# Nanobody variants against a phage tail assembly protein

The surface covered by the nanobody was mostly helical, with a nonpolar patch bordered by acidic side chains. It belonged to a phage tail assembly protein from the Rhizobium/Agrobacterium group.

Target sequence: MATVTVKKGATPSEEIVDDANRVVFETDKRGRRIGFRKMSMSMRRRLFKILSAEAGSKVQYVGLAAVAVCVTQINDDPISFPQTESEIDFLIDRLDDDGFEAVGAGMKKHFKIGETSGKVADEAKN

Starting nanobody: DVQLVESGGGLVQPGGSLRLSCAASGRTISDFTMGWFRQAPGKEREFIGAISRSGFLTYYALSEYGRFTISRDNSKNTLYLQMNSLRPEDTAVYYCAAFERIRDLIASNVAYWGQGTLVTVSS

Predicted structure:
Amino acid sequence: MATVTVKKGATPSEEIVDDANRVVFETDKRGRRIGFRKMSMSMRRRLFKILSAEAGSKVQYVGLAAVAVCVTQINDDPISFPQTESEIDFLIDRLDDDGFEAVGAGMKKHFKIGETSGKVADEAKN
Amino acid sequence: DVQLVESGGGLVQPGGSLRLSCAASGRTISDFTMGWFRQAPGKEREFIGAISRSGFLTYYALSEYGRFTISRDNSKNTLYLQMNSLRPEDTAVYYCAAFERIRDLIASNVAYWGQGTLVTVSS
């Protein structure tokens, strides 16, 4: 899988270089700086553990939660990986539509998620 | 307010494909997270998936993973559902939905519904 770190002057200036845990930034329509990273298998397992405690309740919610837990910072406020569904809900509400749109654009831009020539993604569910 | 009209339903054989469209009028769909639901006879309305305002994020129910693809064309004010590898259990009325907010992608939070289009999967 190709890295999205590109040094052509037009790259987002907020990249953090890390072997496995690169954090990138996008600014949402309200001017908030949203930091986020790519979902890892360990993050996916942690998320499923939280959601399986609430099993059977919110299939459509899983997609929102998967995006939210990738967020590591809003402005100057670092965001720890949520430990409960209530913490996930709070983060979803805090991000709102503007935050989610910024992360979505950034996932495509920095990690090439959902941008495969003409293919509609089976990605982003996580 | 926005009015949503689905089309493209019909009879299709198992293994076939269908593309549903949802034409909007009144307001641009670029203001909404858009989604698809379906309701089989005798069952509750079931979430299929949703797509964010700009189309960068898509969310699918796990049971439909890989067979159904949601897309939108904001310039045509239209939402789409591509359904492949159809099975008899996909027989249902399919509904277009608009959400004012991305927070809850459940039927009780839908701001506007379409009237539905019937898909029948049968030999």

Numbering is sequential along each chain and follows no antibody scheme. At the start, the binder's CDR2 lay across target G63, L64, V67, F100, G104, A105 and K108, and made polar contacts with target D97, D98 and E101. CDR3 reached target Q60, L64, D93, D97 and F100, while the framework touched target Q60, D122 and K125. All structures and binding outcomes here were computed, and none was measured.

## Trial 1

The predicted effect of F56->I + Y59->M on affinity was beneficial. In CDR2, I56 kept the phenylalanine's packing against target G104, A105 and K108, while M59 kept target L64 but left G63. The pose shifted, and binder R53 gained a salt bridge with target D97. Slimmer side chains may have let the loop settle better against the helices, though neither mutation was tried alone. Both were carried forward.

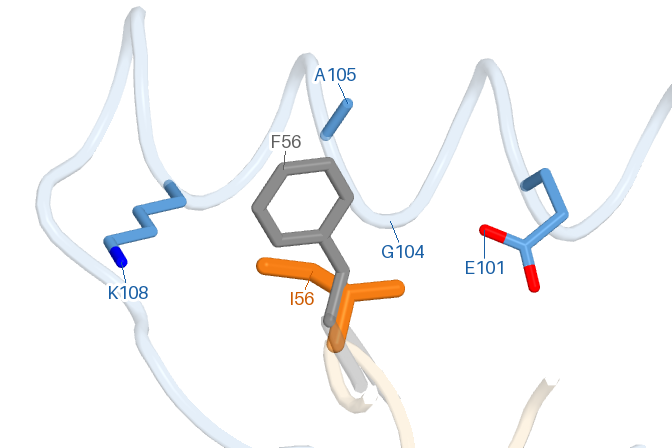
F56->I, with the old side chain in gray, the new one in orange and target E101, G104, A105 and K108 in blue. Throughout, dashed lines are the polar contacts of just the one model drawn; the text counts only contacts that most of the models share.

## Trial 2

If tested, M59->H + R103->T was expected to come out far behind the running best. M59 had rested on target L64, and R103 in CDR3 had formed a salt bridge with target D93. The variant could not be placed reliably, so any cost of a more polar ring or a missing charge remained an inference. Neither mutation was kept.

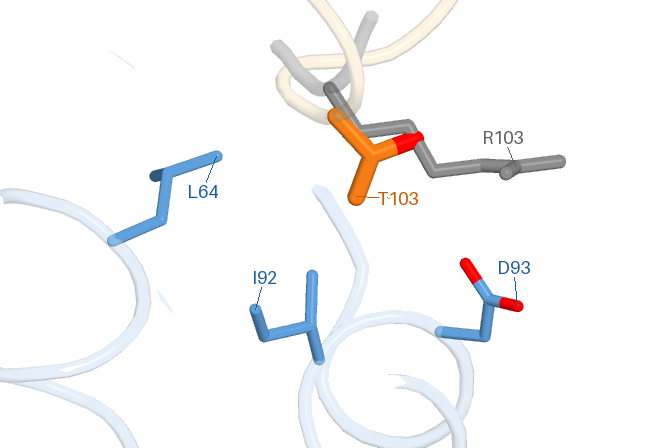
R103->T beside target L64, I92 and D93.

## Trial 3

Relative to the running best, L105->F + S108->E greatly strengthened the modelled association. In CDR3, L105 had met target Q60 through packing and a backbone hydrogen bond. F105 lost that bond but lay against both Q60 and L64. Binder position 108 had no steady contact before or after.

As the pose shifted, binder M59 picked up target G63, binder A61 met target V59, and binder I102 reached target D96. Binder R103 let go of target D93. Wider nonpolar coverage by the ring was a plausible cause, although an indirect effect of E108 could not be excluded. This variant became the running best.

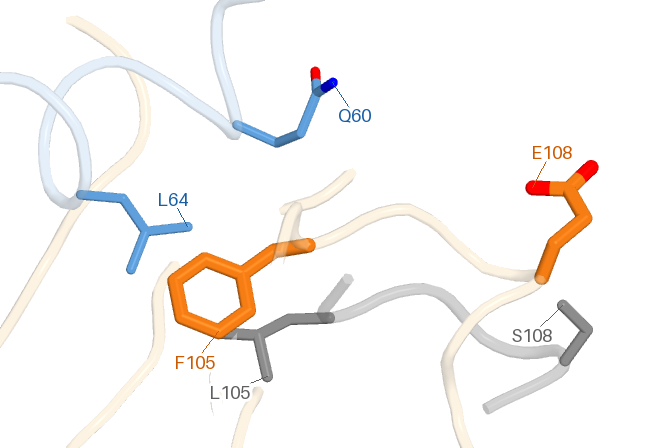
L105->F + S108->E with target Q60 and L64.

## Trial 4

The computed effect of D104->E + I106->L on affinity was strongly detrimental. Binder D104 had hydrogen-bonded to target Q60 and packed against Y61. The longer E104 stayed on Y61 but traded the hydrogen bond for a salt bridge with target K58. L106, like the isoleucine, touched target Q60. An exposed ion pair may have been a poor substitute for the short acid's hydrogen bond, or the altered branching at 106 may have mattered.

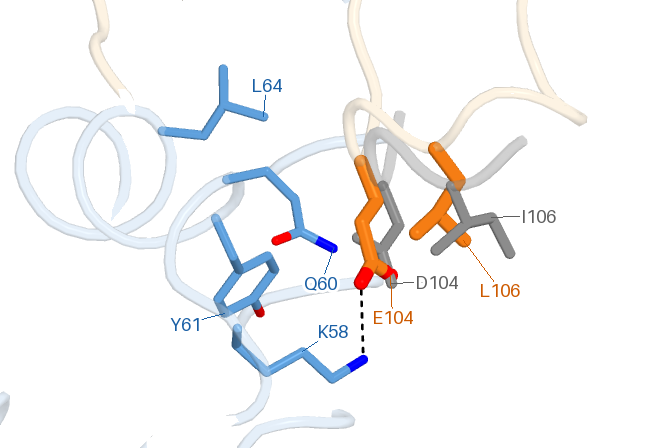
D104->E + I106->L among target K58, Q60, Y61 and L64.

## Trial 5

In a test, R53->K + I106->K was predicted to finish well behind the running best. K53 reproduced the arginine's contacts with target D97 and E101, including the D97 salt bridge. K106 lost the isoleucine's packing on target Q60. The pose moved, parting binder A61 from target V59 and breaking the bond from binder D104 to target Q60. These losses suggested position 106 as the larger problem without isolating it.

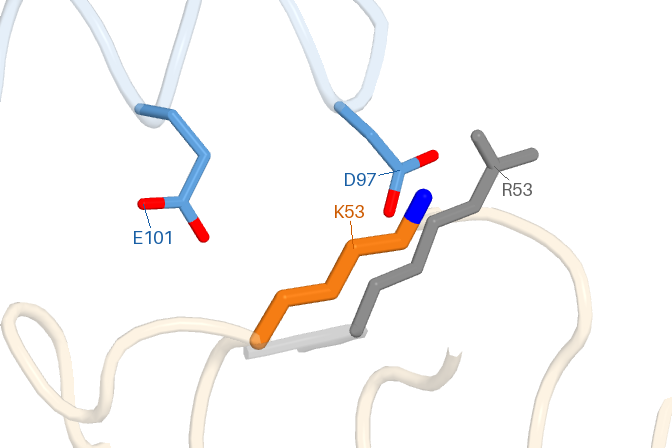
R53->K next to target D97 and E101.

## Trial 6

Compared with the running best, R53->N + L57->W sharply weakened the predicted association. R53 had paired with target D97, and L57 had nestled against target V67, F100 and G104. No trustworthy pose emerged. Asparagine cannot form a salt bridge, and tryptophan may have been too large for the leucine's place between the helices.

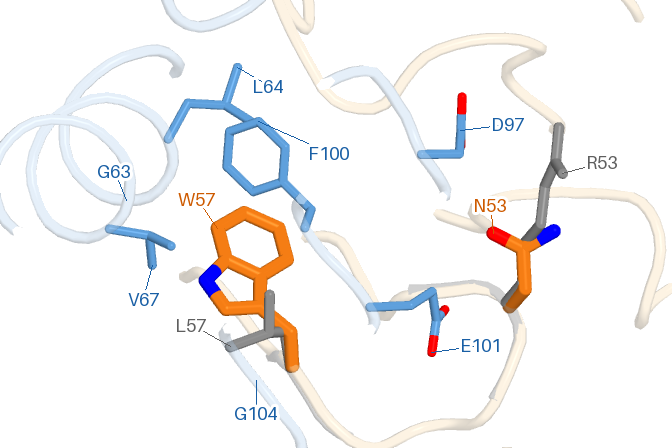
R53->N + L57->W laid onto the earlier pose, near target V67, D97, F100, E101 and G104.

## Trial 7

For M59->Y + D104->L, the expected effect on affinity was detrimental. The restored tyrosine covered target G63 and L64, as methionine had. L104 packed against target Q60 and Y61 but could not supply the aspartate's hydrogen bond to Q60. In the shifted pose, binder T33 also lost its hydrogen bond to target D97. Nonpolar contact apparently did not repay these polar losses.

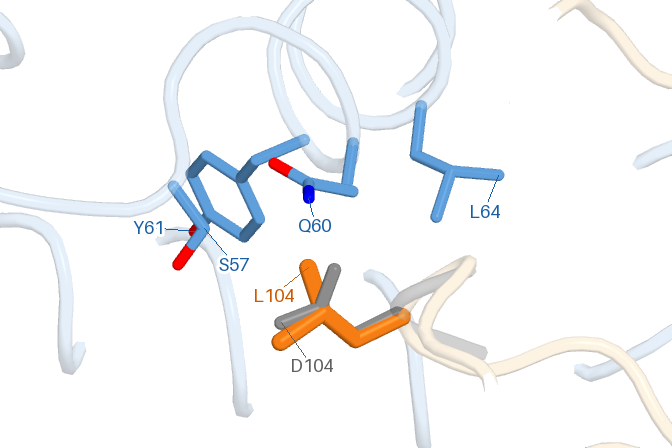
D104->L near target Q60, Y61 and L64, with the old binder laid onto the new pose.

## Trial 8

If assayed, F32->Y + I56->Y was expected to trail the running best by a wide margin. Position 32 in CDR1 had no stable contact in either form. I56 had touched target E101, G104, A105 and K108, whereas Y56 retained only G104 and A105. The pose shifted and binder R103 regained its salt bridge with target D93, but packing on target V59 and D96 disappeared, as did binder D104's bond to target Q60. The bulky ring may have displaced the nanobody.

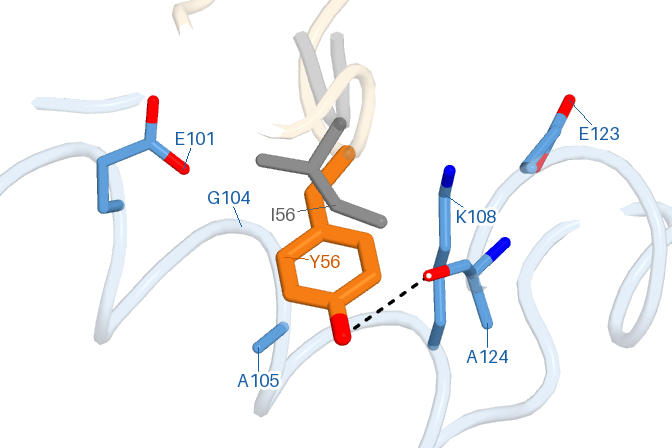
I56->Y with target E101, G104, A105 and K108.

## Trial 9

Relative to the running best, I56->T + D104->F greatly weakened the computed association. The variant had no dependable pose from which to read contacts. Threonine would have put a hydroxyl where isoleucine covered target G104 and A105, and phenylalanine would have removed the hydrogen bond to target Q60. Either could have contributed.

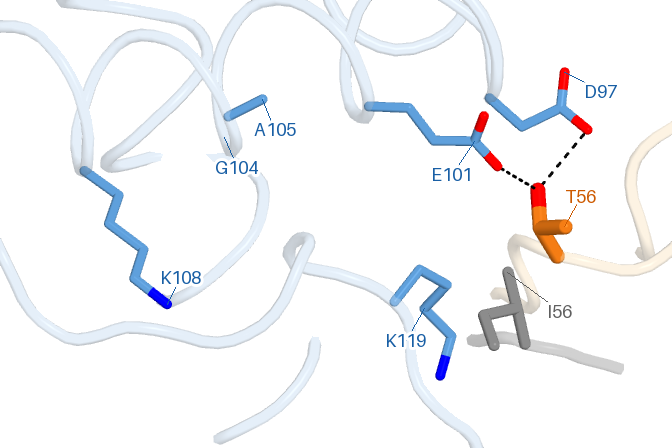
I56->T near target E101, G104, A105 and K108.

## Trial 10

The modelled effect of S52->R + I56->Y on affinity was severely detrimental. The small S52 in CDR2 had hydrogen-bonded to target E101, a residue that binder I56 also touched. The variant's placement was uncertain. Although arginine complements glutamate in charge, it may have lacked room here, especially with a tyrosine nearby.

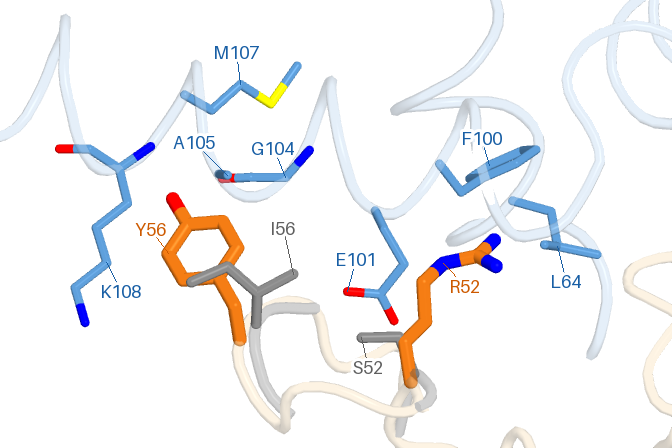
S52->R + I56->Y overlaid on the earlier pose, with target F100, E101, G104, A105 and K108.

## Trial 11

Put to a test, S54->I + M59->E was predicted to fall far short of the running best. S54 had held target E101 through side-chain and backbone hydrogen bonds, and M59 had covered target G63 and L64. No convincing complex was obtained. Removing the hydroxyl and bringing a charge onto a nonpolar patch were both plausible costs.

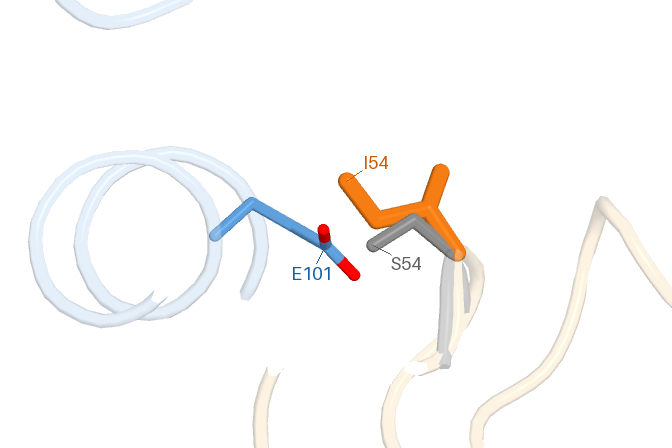
S54->I laid onto the earlier pose beside target E101.

## Trial 12

Against the running best, D104->E + I106->V greatly weakened the predicted association. E104 again kept target Y61 and exchanged the Q60 hydrogen bond for a salt bridge with K58, this time also approaching the like charge of target D89. The shorter V106 no longer held target Q60. Binder I56 lost target K108, and binder A61 lost target V59. Together with trial 4, this cast suspicion on the glutamate, although position 106 changed both times.

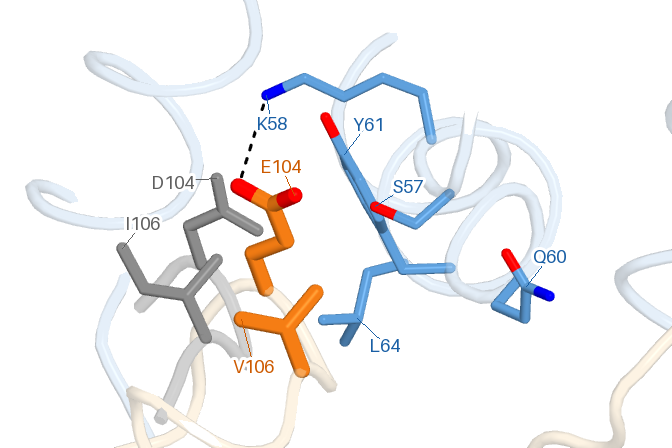
D104->E + I106->V with target K58, Q60, Y61 and L64.

## Trial 13

The predicted effect of M59->T + R101->H on affinity was strongly detrimental. Where methionine had packed against target G63 and L64, T59 only grazed them and Q60. Binder R101 had merely brushed target D93, D96 and D97, and H101 brushed D97 alone. Binder D104 came away from target Q60 and Y61, and binder A61 from target V59. Threonine was perhaps too short to keep this side seated.

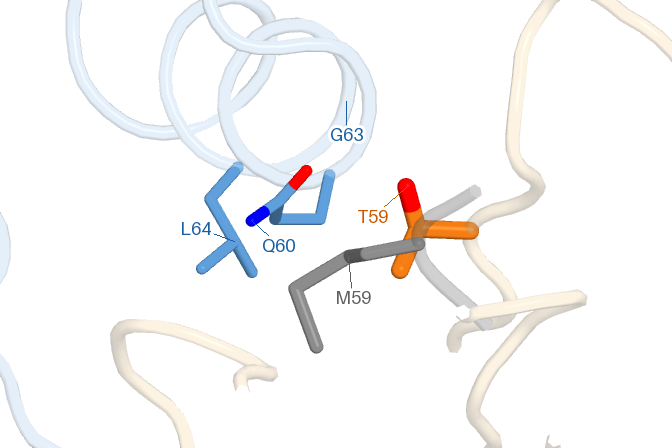
M59->T facing target Q60, G63 and L64.

## Trial 14

If tested, S54->N + R103->F was expected to come out behind the running best. Serine had bonded only to target E101, while N54 hydrogen-bonded to target D97, D98 and E101. R103 had scarcely reached target L64 and I92, while F103 packed against target Y61, D89, I92 and D93. These added contacts belonged to a different pose and did not explain the poorer result.

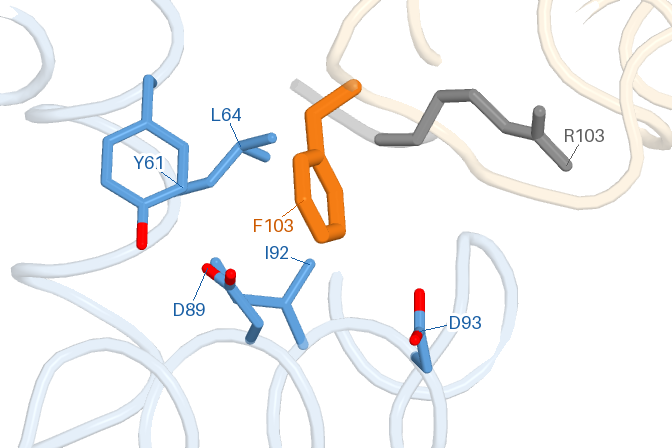
R103->F among target Y61, L64, D89, I92 and D93.

## Trial 15

Relative to the running best, R53->T + F105->H greatly weakened the modelled association. The binding geometry could not be assigned with confidence. Threonine lacked the charge that had paired with target D97, and histidine offered a smaller, more polar ring where phenylalanine had covered target Q60 and L64. CDR2 and CDR3 may therefore have lost their hold together.

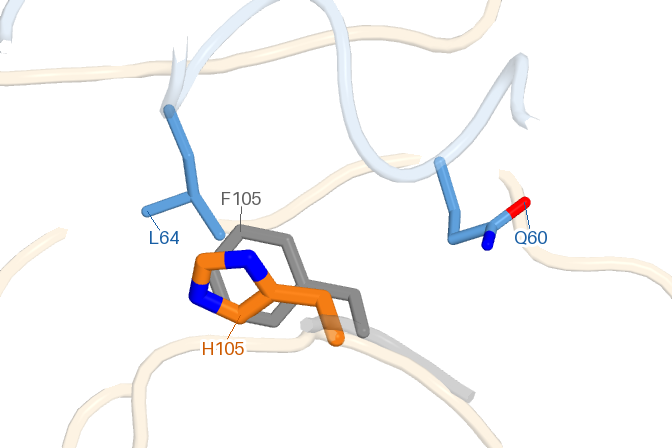
F105->H superposed on the earlier pose, with target Q60 and L64.

## Trial 16

For M59->S + D104->W, the computed effect on affinity was heavily detrimental. No reliable pose was found. Serine probably could not span target G63 and L64 as methionine had, and tryptophan put a large ring in place of the small acid that had bonded to target Q60 beside Y61.

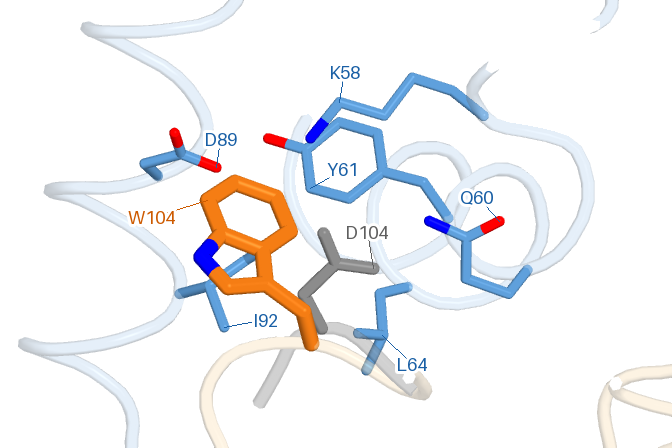
D104->W laid onto the earlier pose, near target K58, Q60, Y61 and D89.

## What the predictions favored

The best design overall came from trial 3. It carried F56->I + Y59->M + L105->F + S108->E and was predicted to bind far better than the start, with a moderately confident interface.

Final nanobody: DVQLVESGGGLVQPGGSLRLSCAASGRTISDFTMGWFRQAPGKEREFIGAISRSGILTMYALSEYGRFTISRDNSKNTLYLQMNSLRPEDTAVYYCAAFERIRDFIAENVAYWGQGTLVTVSS

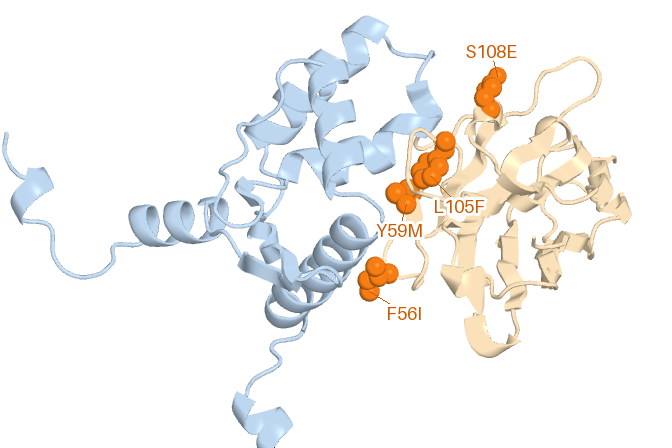
The whole final complex, with the target in pale blue, the binder in pale orange and the side chains that differ from the start as orange spheres.

Because mutations came in pairs, preferences at single positions remained inferences. Over the nonpolar patch, the predictions favored medium-sized aliphatic side chains: binder I56 on target G104 and A105, L57 on target V67 and F100, and M59 on target G63 and L64. From CDR3, the aromatic F105 covered target Q60 and L64, I106 adjoined target Q60, and I102, which was never varied, lay on target L64 and F100.

At the polar edges, they favored small hydrogen-bonding residues at binder 52 and 54 facing target E101, a positive charge at binder 53 facing target D97, and a short acid at binder 104 facing target Q60. The best design did without a salt bridge to target D93.

The predictions disfavored variants with large rings at binder 56 or 57, short or polar residues at 59, larger residues at 52, 54 or 104, a neutral residue at 53, or histidine at 105. Even conservative exchanges at 104 and 106 fared poorly together, suggesting that this target asked for the proper side-chain length and shape as much as for matching chemistry.